# Fitting a nanobody to a dinitrogenase iron-molybdenum cofactor biosynthesis protein

How can a binder cover a greasy patch while satisfying the polar groups around it? This site, on a Methanobacterium dinitrogenase iron-molybdenum cofactor biosynthesis protein (possibly one domain of it), mixed nonpolar side chains with exposed backbone, a glutamate and a lysine.

Target: MTLRVAVASSDGKFVNQHFGKATKFLIFDIEAEGKFEFVEVRNTAPSCVSYQQHDEEELIDTVDLLKDSRVVVVSQIGPGASQRVIDANMIPLMYPGFIEEALNEISLNLDKFE

Starting nanobody: QVQLQESGGGLVQAGGSLRLSCAASGRPISTFAMGWFRQAPGKEREFVAAVNWNGGSTYYADSVKGRFTISRDNAKNTVFLQMNSLKPEDTAVYYCAGANFRLVAVLAEFYAYWGKGTQVTVSS

Modelled complex:
Amino acid sequence: MTLRVAVASSDGKFVNQHFGKATKFLIFDIEAEGKFEFVEVRNTAPSCVSYQQHDEEELIDTVDLLKDSRVVVVSQIGPGASQRVIDANMIPLMYPGFIEEALNEISLNLDKFE
Amino acid sequence: QVQLQESGGGLVQAGGSLRLSCAASGRPISTFAMGWFRQAPGKEREFVAAVNWNGGSTYYADSVKGRFTISRDNAKNTVFLQMNSLKPEDTAVYYCAGANFRLVAVLAEFYAYWGKGTQVTVSS
Repeated sequence: MTLRVAVASSDGKFVNQHFGKATKFLIFDIEAEGKFEFVEVRNTAPSCVSYQQHDEEELIDTVDLLKDSRVVVVSQIGPGASQRVIDANMIPLMYPGFIEEALNEISLNLDKFE
Repeated sequence: QVQLQESGGGLVQAGGSLRLSCAASGRPISTFAMGWFRQAPGKEREFVAAVNWNGGSTYYADSVKGRFTISRDNAKNTVFLQMNSLKPEDTAVYYCAGANFRLVAVLAEFYAYWGKGTQVTVSS
């Protein structure tokens, strides 16, 4: 079983971005027993910004950007955004820590994401 | 292998406050995420709040954000839910739940351990 996971990170080490403020998502493919591979970086405009609301030309629907992923790992997510992620058949998880720790935890629990 | 016991529920007038406690036994909760869910009569169980394994990150349903505060005391193996500005729509059985991993989930299916629940009734 291979599970695609999107991780909100600005530095490639930590899950350090809020879903609504994220500018980068790192895409990983996870297999059992701690095996995972980096696939690519996807860039996005923040979907929830306090200073630049209604900028429709710059806005990228983050959910559409990630819809090939089963799991989205972020440092934080608001309830409205969480529901949009769930409605798109993705699972939002929150873990403000090292990316490797999050991916390893998911790889040890793959059966929960089927 | 983990037992969860809620306490602190009861009857309270709208605008009032209650503090729920969840005492865990069997295993330390310091290694997994904890949450609160609630279920009103005739409705499905819904997510209320969660806290990661070390207390460093919290998450709230929109309906309770700003009014409820989740916290944990790993030394006492206990999780709390402080409920302020209570409304009649908060009336439900409240369940403490534990995930068997460290990431915070909002879906009930990711929680392996459940308490028996405590009734909260908010009257107008």

Numbering runs sequentially along each chain, without an antibody scheme. Nothing was measured: all structures were predicted, and each outcome came from comparing modelled interfaces. Each trial was built on and compared with the best design so far, called the reference.

## Trial 1: Y59D and F101A

Changing Y to D at position 59 and F to A at position 101 gave a large predicted loss. In CDR2, Y59 had rested against target I77 and M94 and hydrogen-bonded to target S82. In CDR3, F101 had covered target E105, N109 and K112. The variant could not be placed reliably, so its contacts were unknown, but removing both rings plausibly cost too much buried surface.

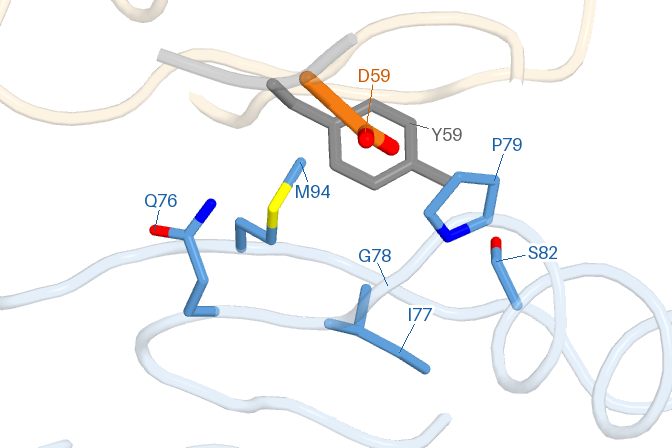
Binder Y59D near target I77, S82 and M94, with the old side chain gray, the new one orange and target residues blue. Each close-up shows one of several predicted models, with close polar atoms joined by dashes; only those that persist from model to model count as bonds in the text.

## Trial 2: F101H and V104I

With F to H at position 101 and V to I at position 104, predicted affinity was lower. H101 kept target N109 and reached F113, but left E105 and K112. Like valine, CDR3 residue I104 lay against target M94 and hydrogen-bonded to it backbone to backbone, so its extra carbon found no new partner. Either substitution could have been responsible.

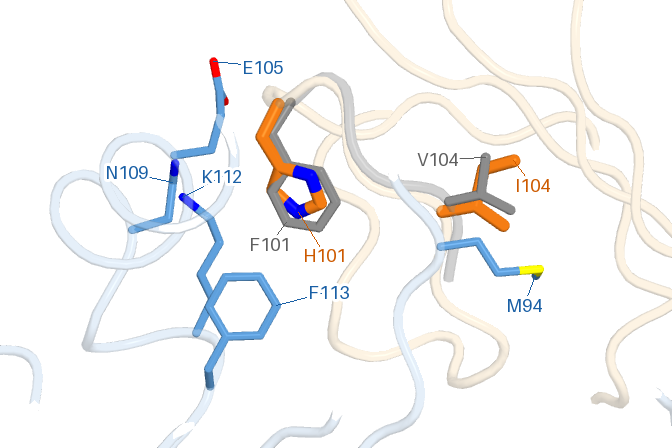
Binder F101H and V104I with target M94, E105, N109, K112 and F113.

## Trial 3: Y59A and V104T

Y to A at position 59, with V to T at position 104, was expected to make a much weaker binder. A59 still touched target M94 but lost I77 and the hydrogen bond to S82, while T104 preserved valine's contacts. Binder F101 also left target N109, and binder L103 left target E105. The missing tyrosine ring was the likelier cause, though it was not tested alone.

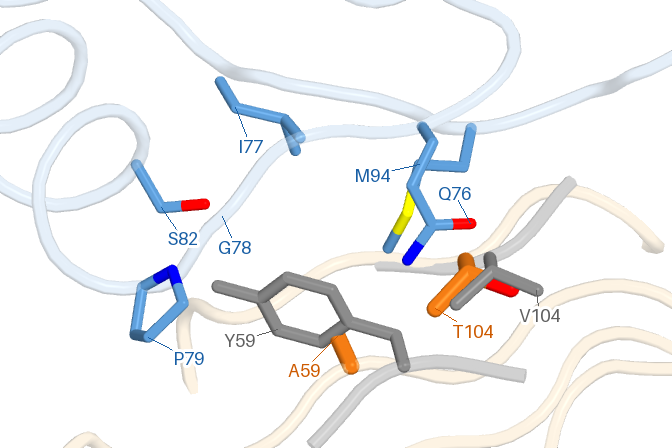
Binder Y59A and V104T near target I77, S82 and M94.

## Trial 4: F32Y and N100E

Replacing F with Y at position 32 and N with E at position 100 produced a predicted gain. In CDR3, N100 had hydrogen-bonded to target K112; E100 lay along that lysine and formed a salt bridge, pairing opposite charges. Binder F101 traded target E105 for F113. CDR1 residue 32 made no lasting contact in either form, so the salt bridge was the more plausible explanation. Both substitutions entered the reference.

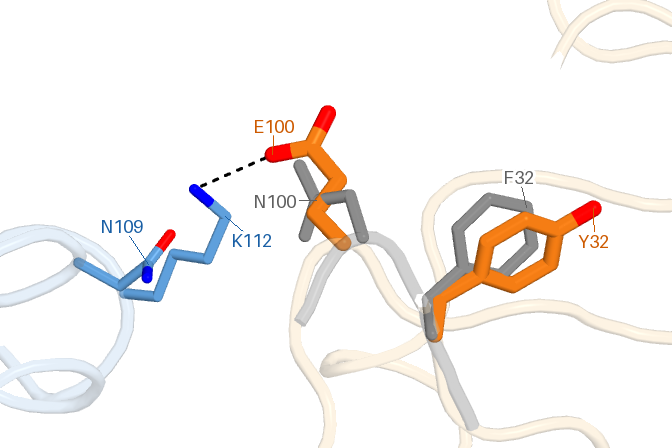
Binder N100E and F32Y with target N109 and K112.

## Trial 5: R102Y and A105T

Predicted affinity fell sharply with R to Y at position 102 and A to T at position 105, both in CDR3. R102 had hydrogen-bonded to target Y95 and held target E105 through a salt bridge, a backbone hydrogen bond and close packing. Uncharged Y102 only grazed them, and T105 remained as peripheral as alanine. New contacts from binder F101 to target E105 and binder L107 to target I91 apparently could not compensate.

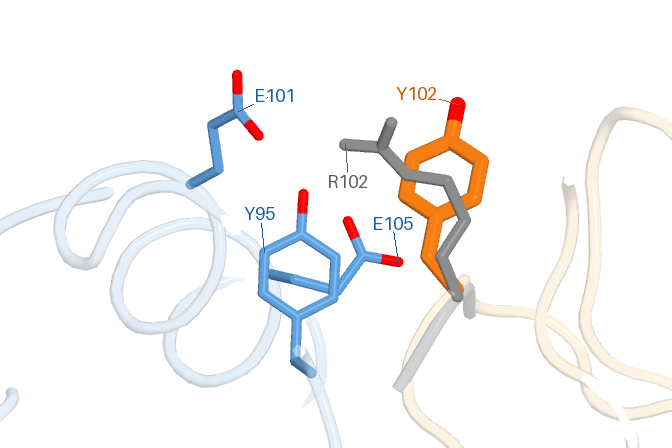
Binder R102Y beside target Y95, E101 and E105.

## Trial 6: R102W and V104M

R to W at position 102 and V to M at position 104 brought a large predicted loss, and no dependable binding arrangement emerged. Tryptophan could not supply arginine's charge to target E105, and methionine put a long, flexible chain where a compact one had met target M94. Either might have disrupted the fit.

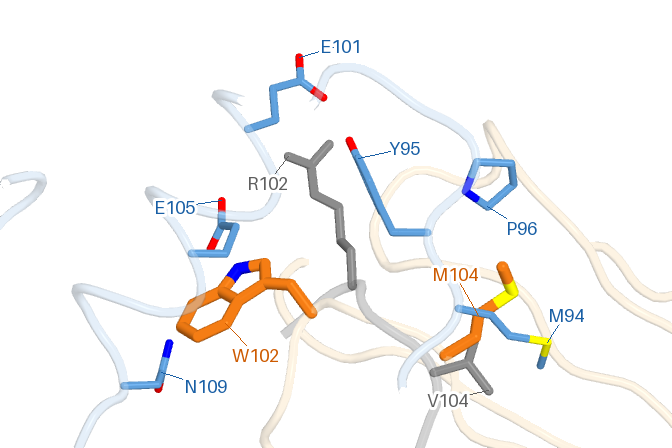
Binder R102W and V104M near target M94, Y95 and E105.

## Trial 7: N52Q and F101L

After N to Q at position 52 and F to L at position 101, the design was expected to bind much more weakly. Q52, in CDR2, pressed against target P96, which asparagine had only skimmed. L101 kept target N109 and F113 and added E105. However, binder W53 left target Y95, and binder T58 lost its backbone hydrogen bond to target Q76, suggesting that the longer residue 52 may have displaced its loop.

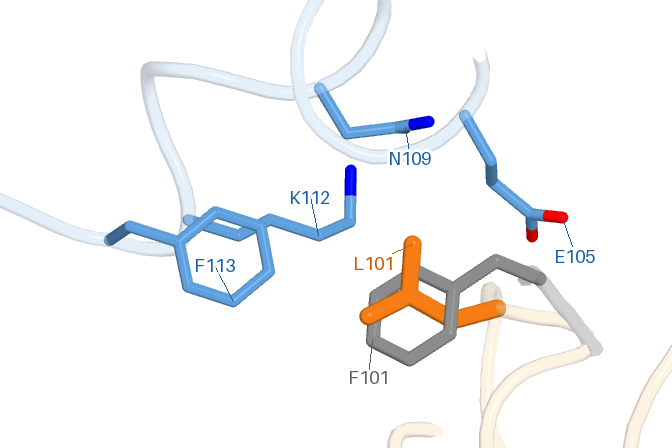
Binder F101L with target E105, N109, K112 and F113.

## Trial 8: N52R and E100Q

Combining N to R at position 52 with E to Q at position 100 left predicted affinity far lower. R52 touched target P96 and hydrogen-bonded to its backbone, but binder W53 again left target Y95. Neutral Q100 stayed against target K112 without the salt bridge. Crowding in CDR2, the lost charge or both could have mattered.

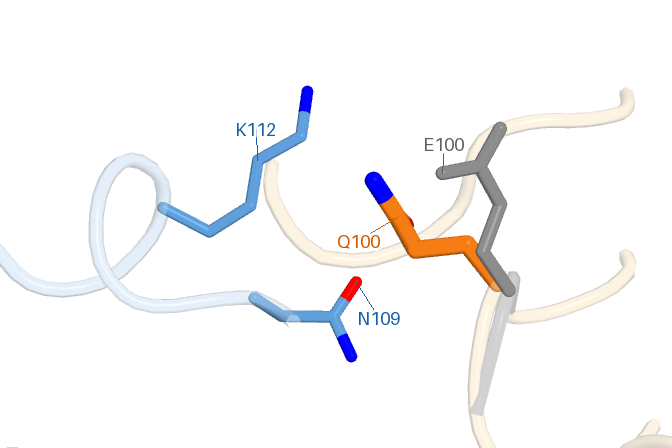
Binder E100Q beside target N109 and K112.

## Trial 9: T58D and Y59W

T to D at position 58 and Y to W at position 59 left predicted affinity about the same. In this reference, Y59 hydrogen-bonded to the backbone of target S75 and lay against Q76 and M94. W59, also an aromatic hydrogen-bond donor, did likewise and reached target P96. D58 lost the backbone bond to target Q76, and binder F110 left target K112, so gains and losses may have cancelled. Neither substitution was kept.

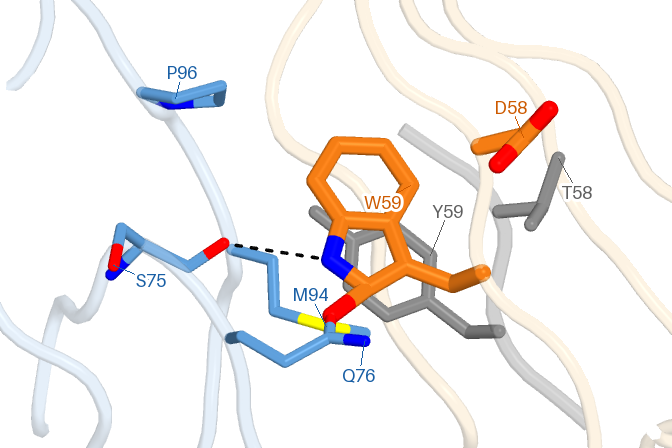
Binder T58D and Y59W with target S75, Q76, M94 and P96.

## Trial 10: S57T and F110L

With S to T at position 57 and F to L at position 110, the nanobody was expected to be a stronger binder. T57, in CDR2, met target P96 as serine had. In CDR3, F110 had touched target I91, K112 and F113, whereas L110 kept only F113. Binder L107 gained target I91, and binder W53 left target Y95. The contacts did not clearly explain the gain, although a smaller residue 110 may have let CDR3 settle. This became the reference.

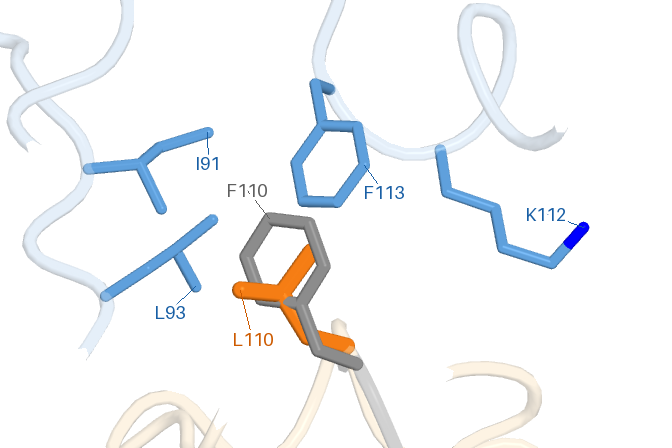
Binder F110L near target I91, L93, K112 and F113.

## Trial 11: E100T and A112D

Changing E to T at position 100 and A to D at position 112 made no appreciable difference to predicted affinity. T100 gave up the salt bridge but hydrogen-bonded to target N109 and K112. Binder D112, at a CDR3 position previously without steady contact, took over the salt bridge to target K112, which binder L110 now also touched. The lysine seemed to accept either arrangement, and the reference stood.

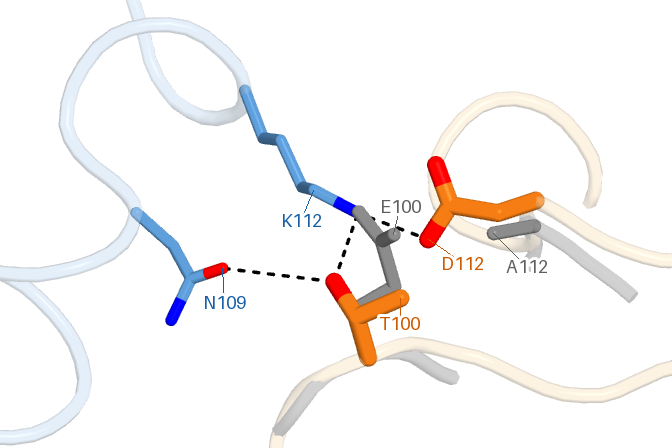
Binder E100T and A112D with target N109 and K112.

## Trial 12: A105L and V106F

A large predicted loss followed A to L at position 105 and V to F at position 106. Binder A105 had lightly brushed target P92 and L93, and its CDR3 neighbour V106 had brushed target S82, I86, P92 and M94. The variant had no trustworthy modelled position. Light contact need not mean spare room, and enlarging both residues may have overfilled the space.

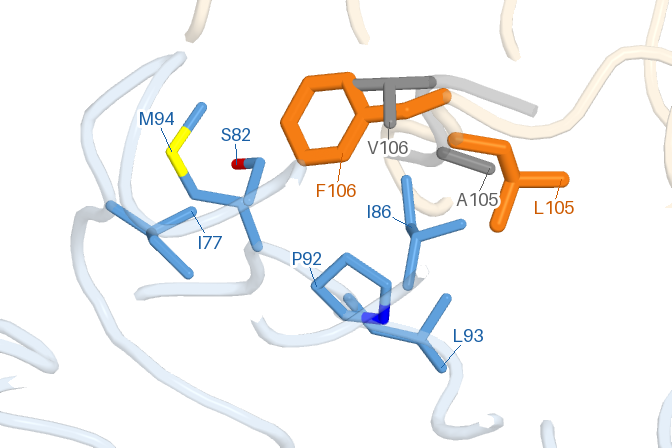
Binder A105L and V106F near target S82, I86, P92, L93 and M94.

## Trial 13: V104I and A112D

Predicted affinity was lower with V to I at position 104 and A to D at position 112. I104 kept valine's contacts with target M94. Binder D112 formed a salt bridge with target K112, but binder E100 lost its own, as did binder R102 with target E105. Binder F101 gained target E105 and binder L110 gained target K112. The two acids may have competed for the lysine, though isoleucine could also have contributed.

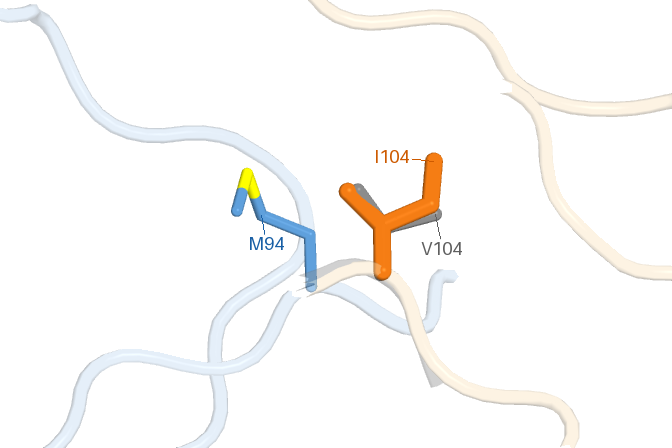
Binder V104I beside target M94.

## Trial 14: A33S and E100T

A to S at position 33, with E to T at position 100, gave no clear predicted change. CDR1 residue 33 made no lasting contact either way. T100 exchanged the salt bridge to target K112 for a hydrogen bond to target N109, while binder L110 reached the lysine. The salt bridge thus appeared replaceable in this design, but neither substitution was carried forward.

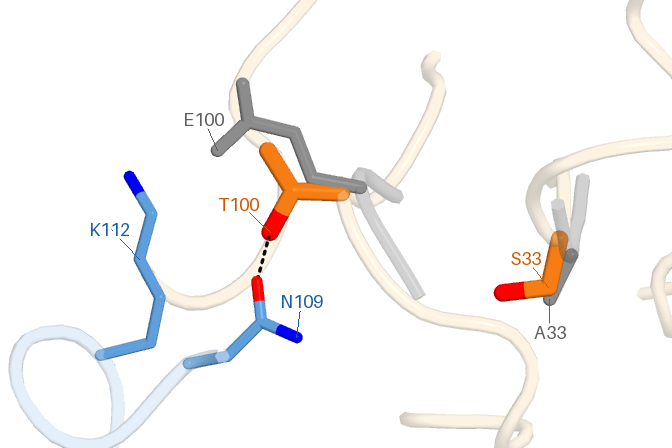
Binder E100T and A33S with target N109 and K112.

## Trial 15: V104I and A105V

Predicted affinity held roughly level with V to I at position 104 and A to V at position 105. I104 kept the contacts with target M94, and V105 still only skimmed target P92 and L93, but the nanobody shifted. Binder W53 gained target Y95 and E105, while binder R27 approached the like-charged target K112. Binder D62 left target P79, binder F101 left target N109, and binder R102 lost its backbone bond to target E105. These changes seemingly balanced, and the reference stayed.

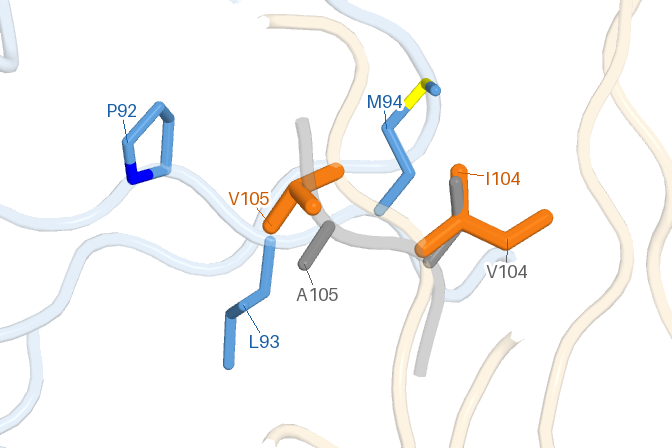
Binder V104I and A105V with target P92, L93 and M94.

## Trial 16: F101H and V104T

F to H at position 101 and V to T at position 104 raised predicted affinity. H101 kept target F113 and exchanged N109 and K112 for L93 and E105. T104, shaped much like valine, preserved the contacts with target M94. Binder V106 gained target P79 and M94, and binder L103 traded target A102 for V73. Binder D62 left target P79, and binder R102 lost its salt bridge.

CDR3 may have seated better against the nonpolar surface. Each substitution had appeared in a predicted loss with another partner and an earlier reference, so neither could take sole credit. Both were kept.

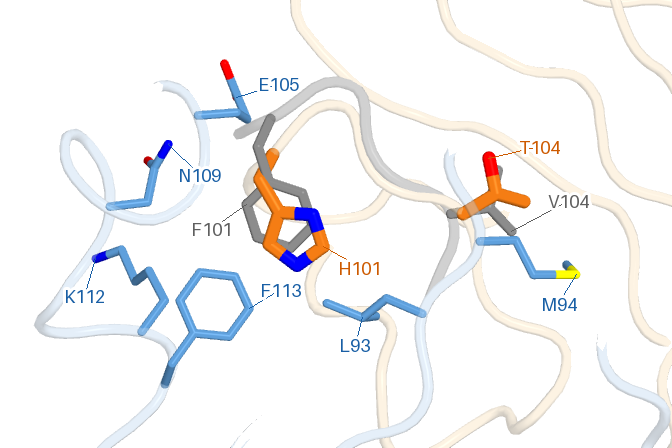
Binder F101H and V104T with target L93, M94, E105 and F113.

## What the predictions favor

The best design carried F32Y, S57T, N100E, F101H, V104T and F110L. Its interface was modelled confidently, and its predicted affinity was far higher than at the start.

Best design: QVQLQESGGGLVQAGGSLRLSCAASGRPISTYAMGWFRQAPGKEREFVAAVNWNGGTTYYADSVKGRFTISRDNAKNTVFLQMNSLKPEDTAVYYCAGAEHRLTAVLAELYAYWGKGTQVTVSS

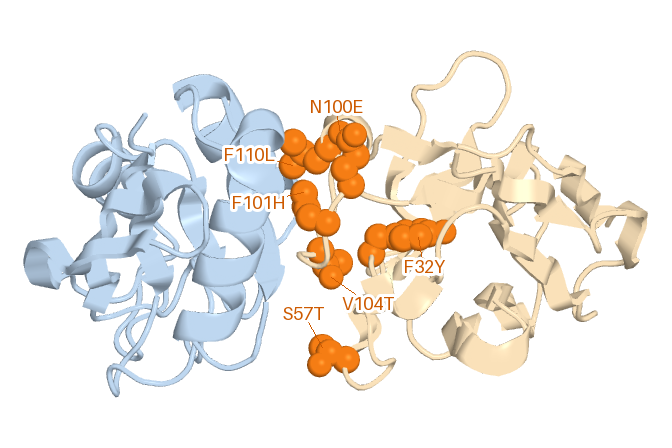
The whole final complex, with the target pale blue, the binder pale orange and side chains that differ from the start as orange spheres.

CDR3 carried most of the interface. The predictions favored a compact residue at binder position 104, its backbone bonded to target M94. Around it, aliphatic binder residues L103, V106, L107 and L110 covered target V73, P79, I86, I91 and L93.

At the polar edge, they favored glutamate at binder position 100 facing target K112, with threonine tolerated, and a ring at 101 near target F113. Arginine was preferred at 102 against target E105, even though its salt bridge did not persist. In CDR2, an aromatic hydrogen-bond donor suited position 59, with a small residue at 57 against target P96.

Although substitutions were only tested in pairs, the predictions argued against shrinking binder residue 59, lengthening 52, putting an aromatic at 102, enlarging 105 and 106 together, or aiming a second acid at target K112.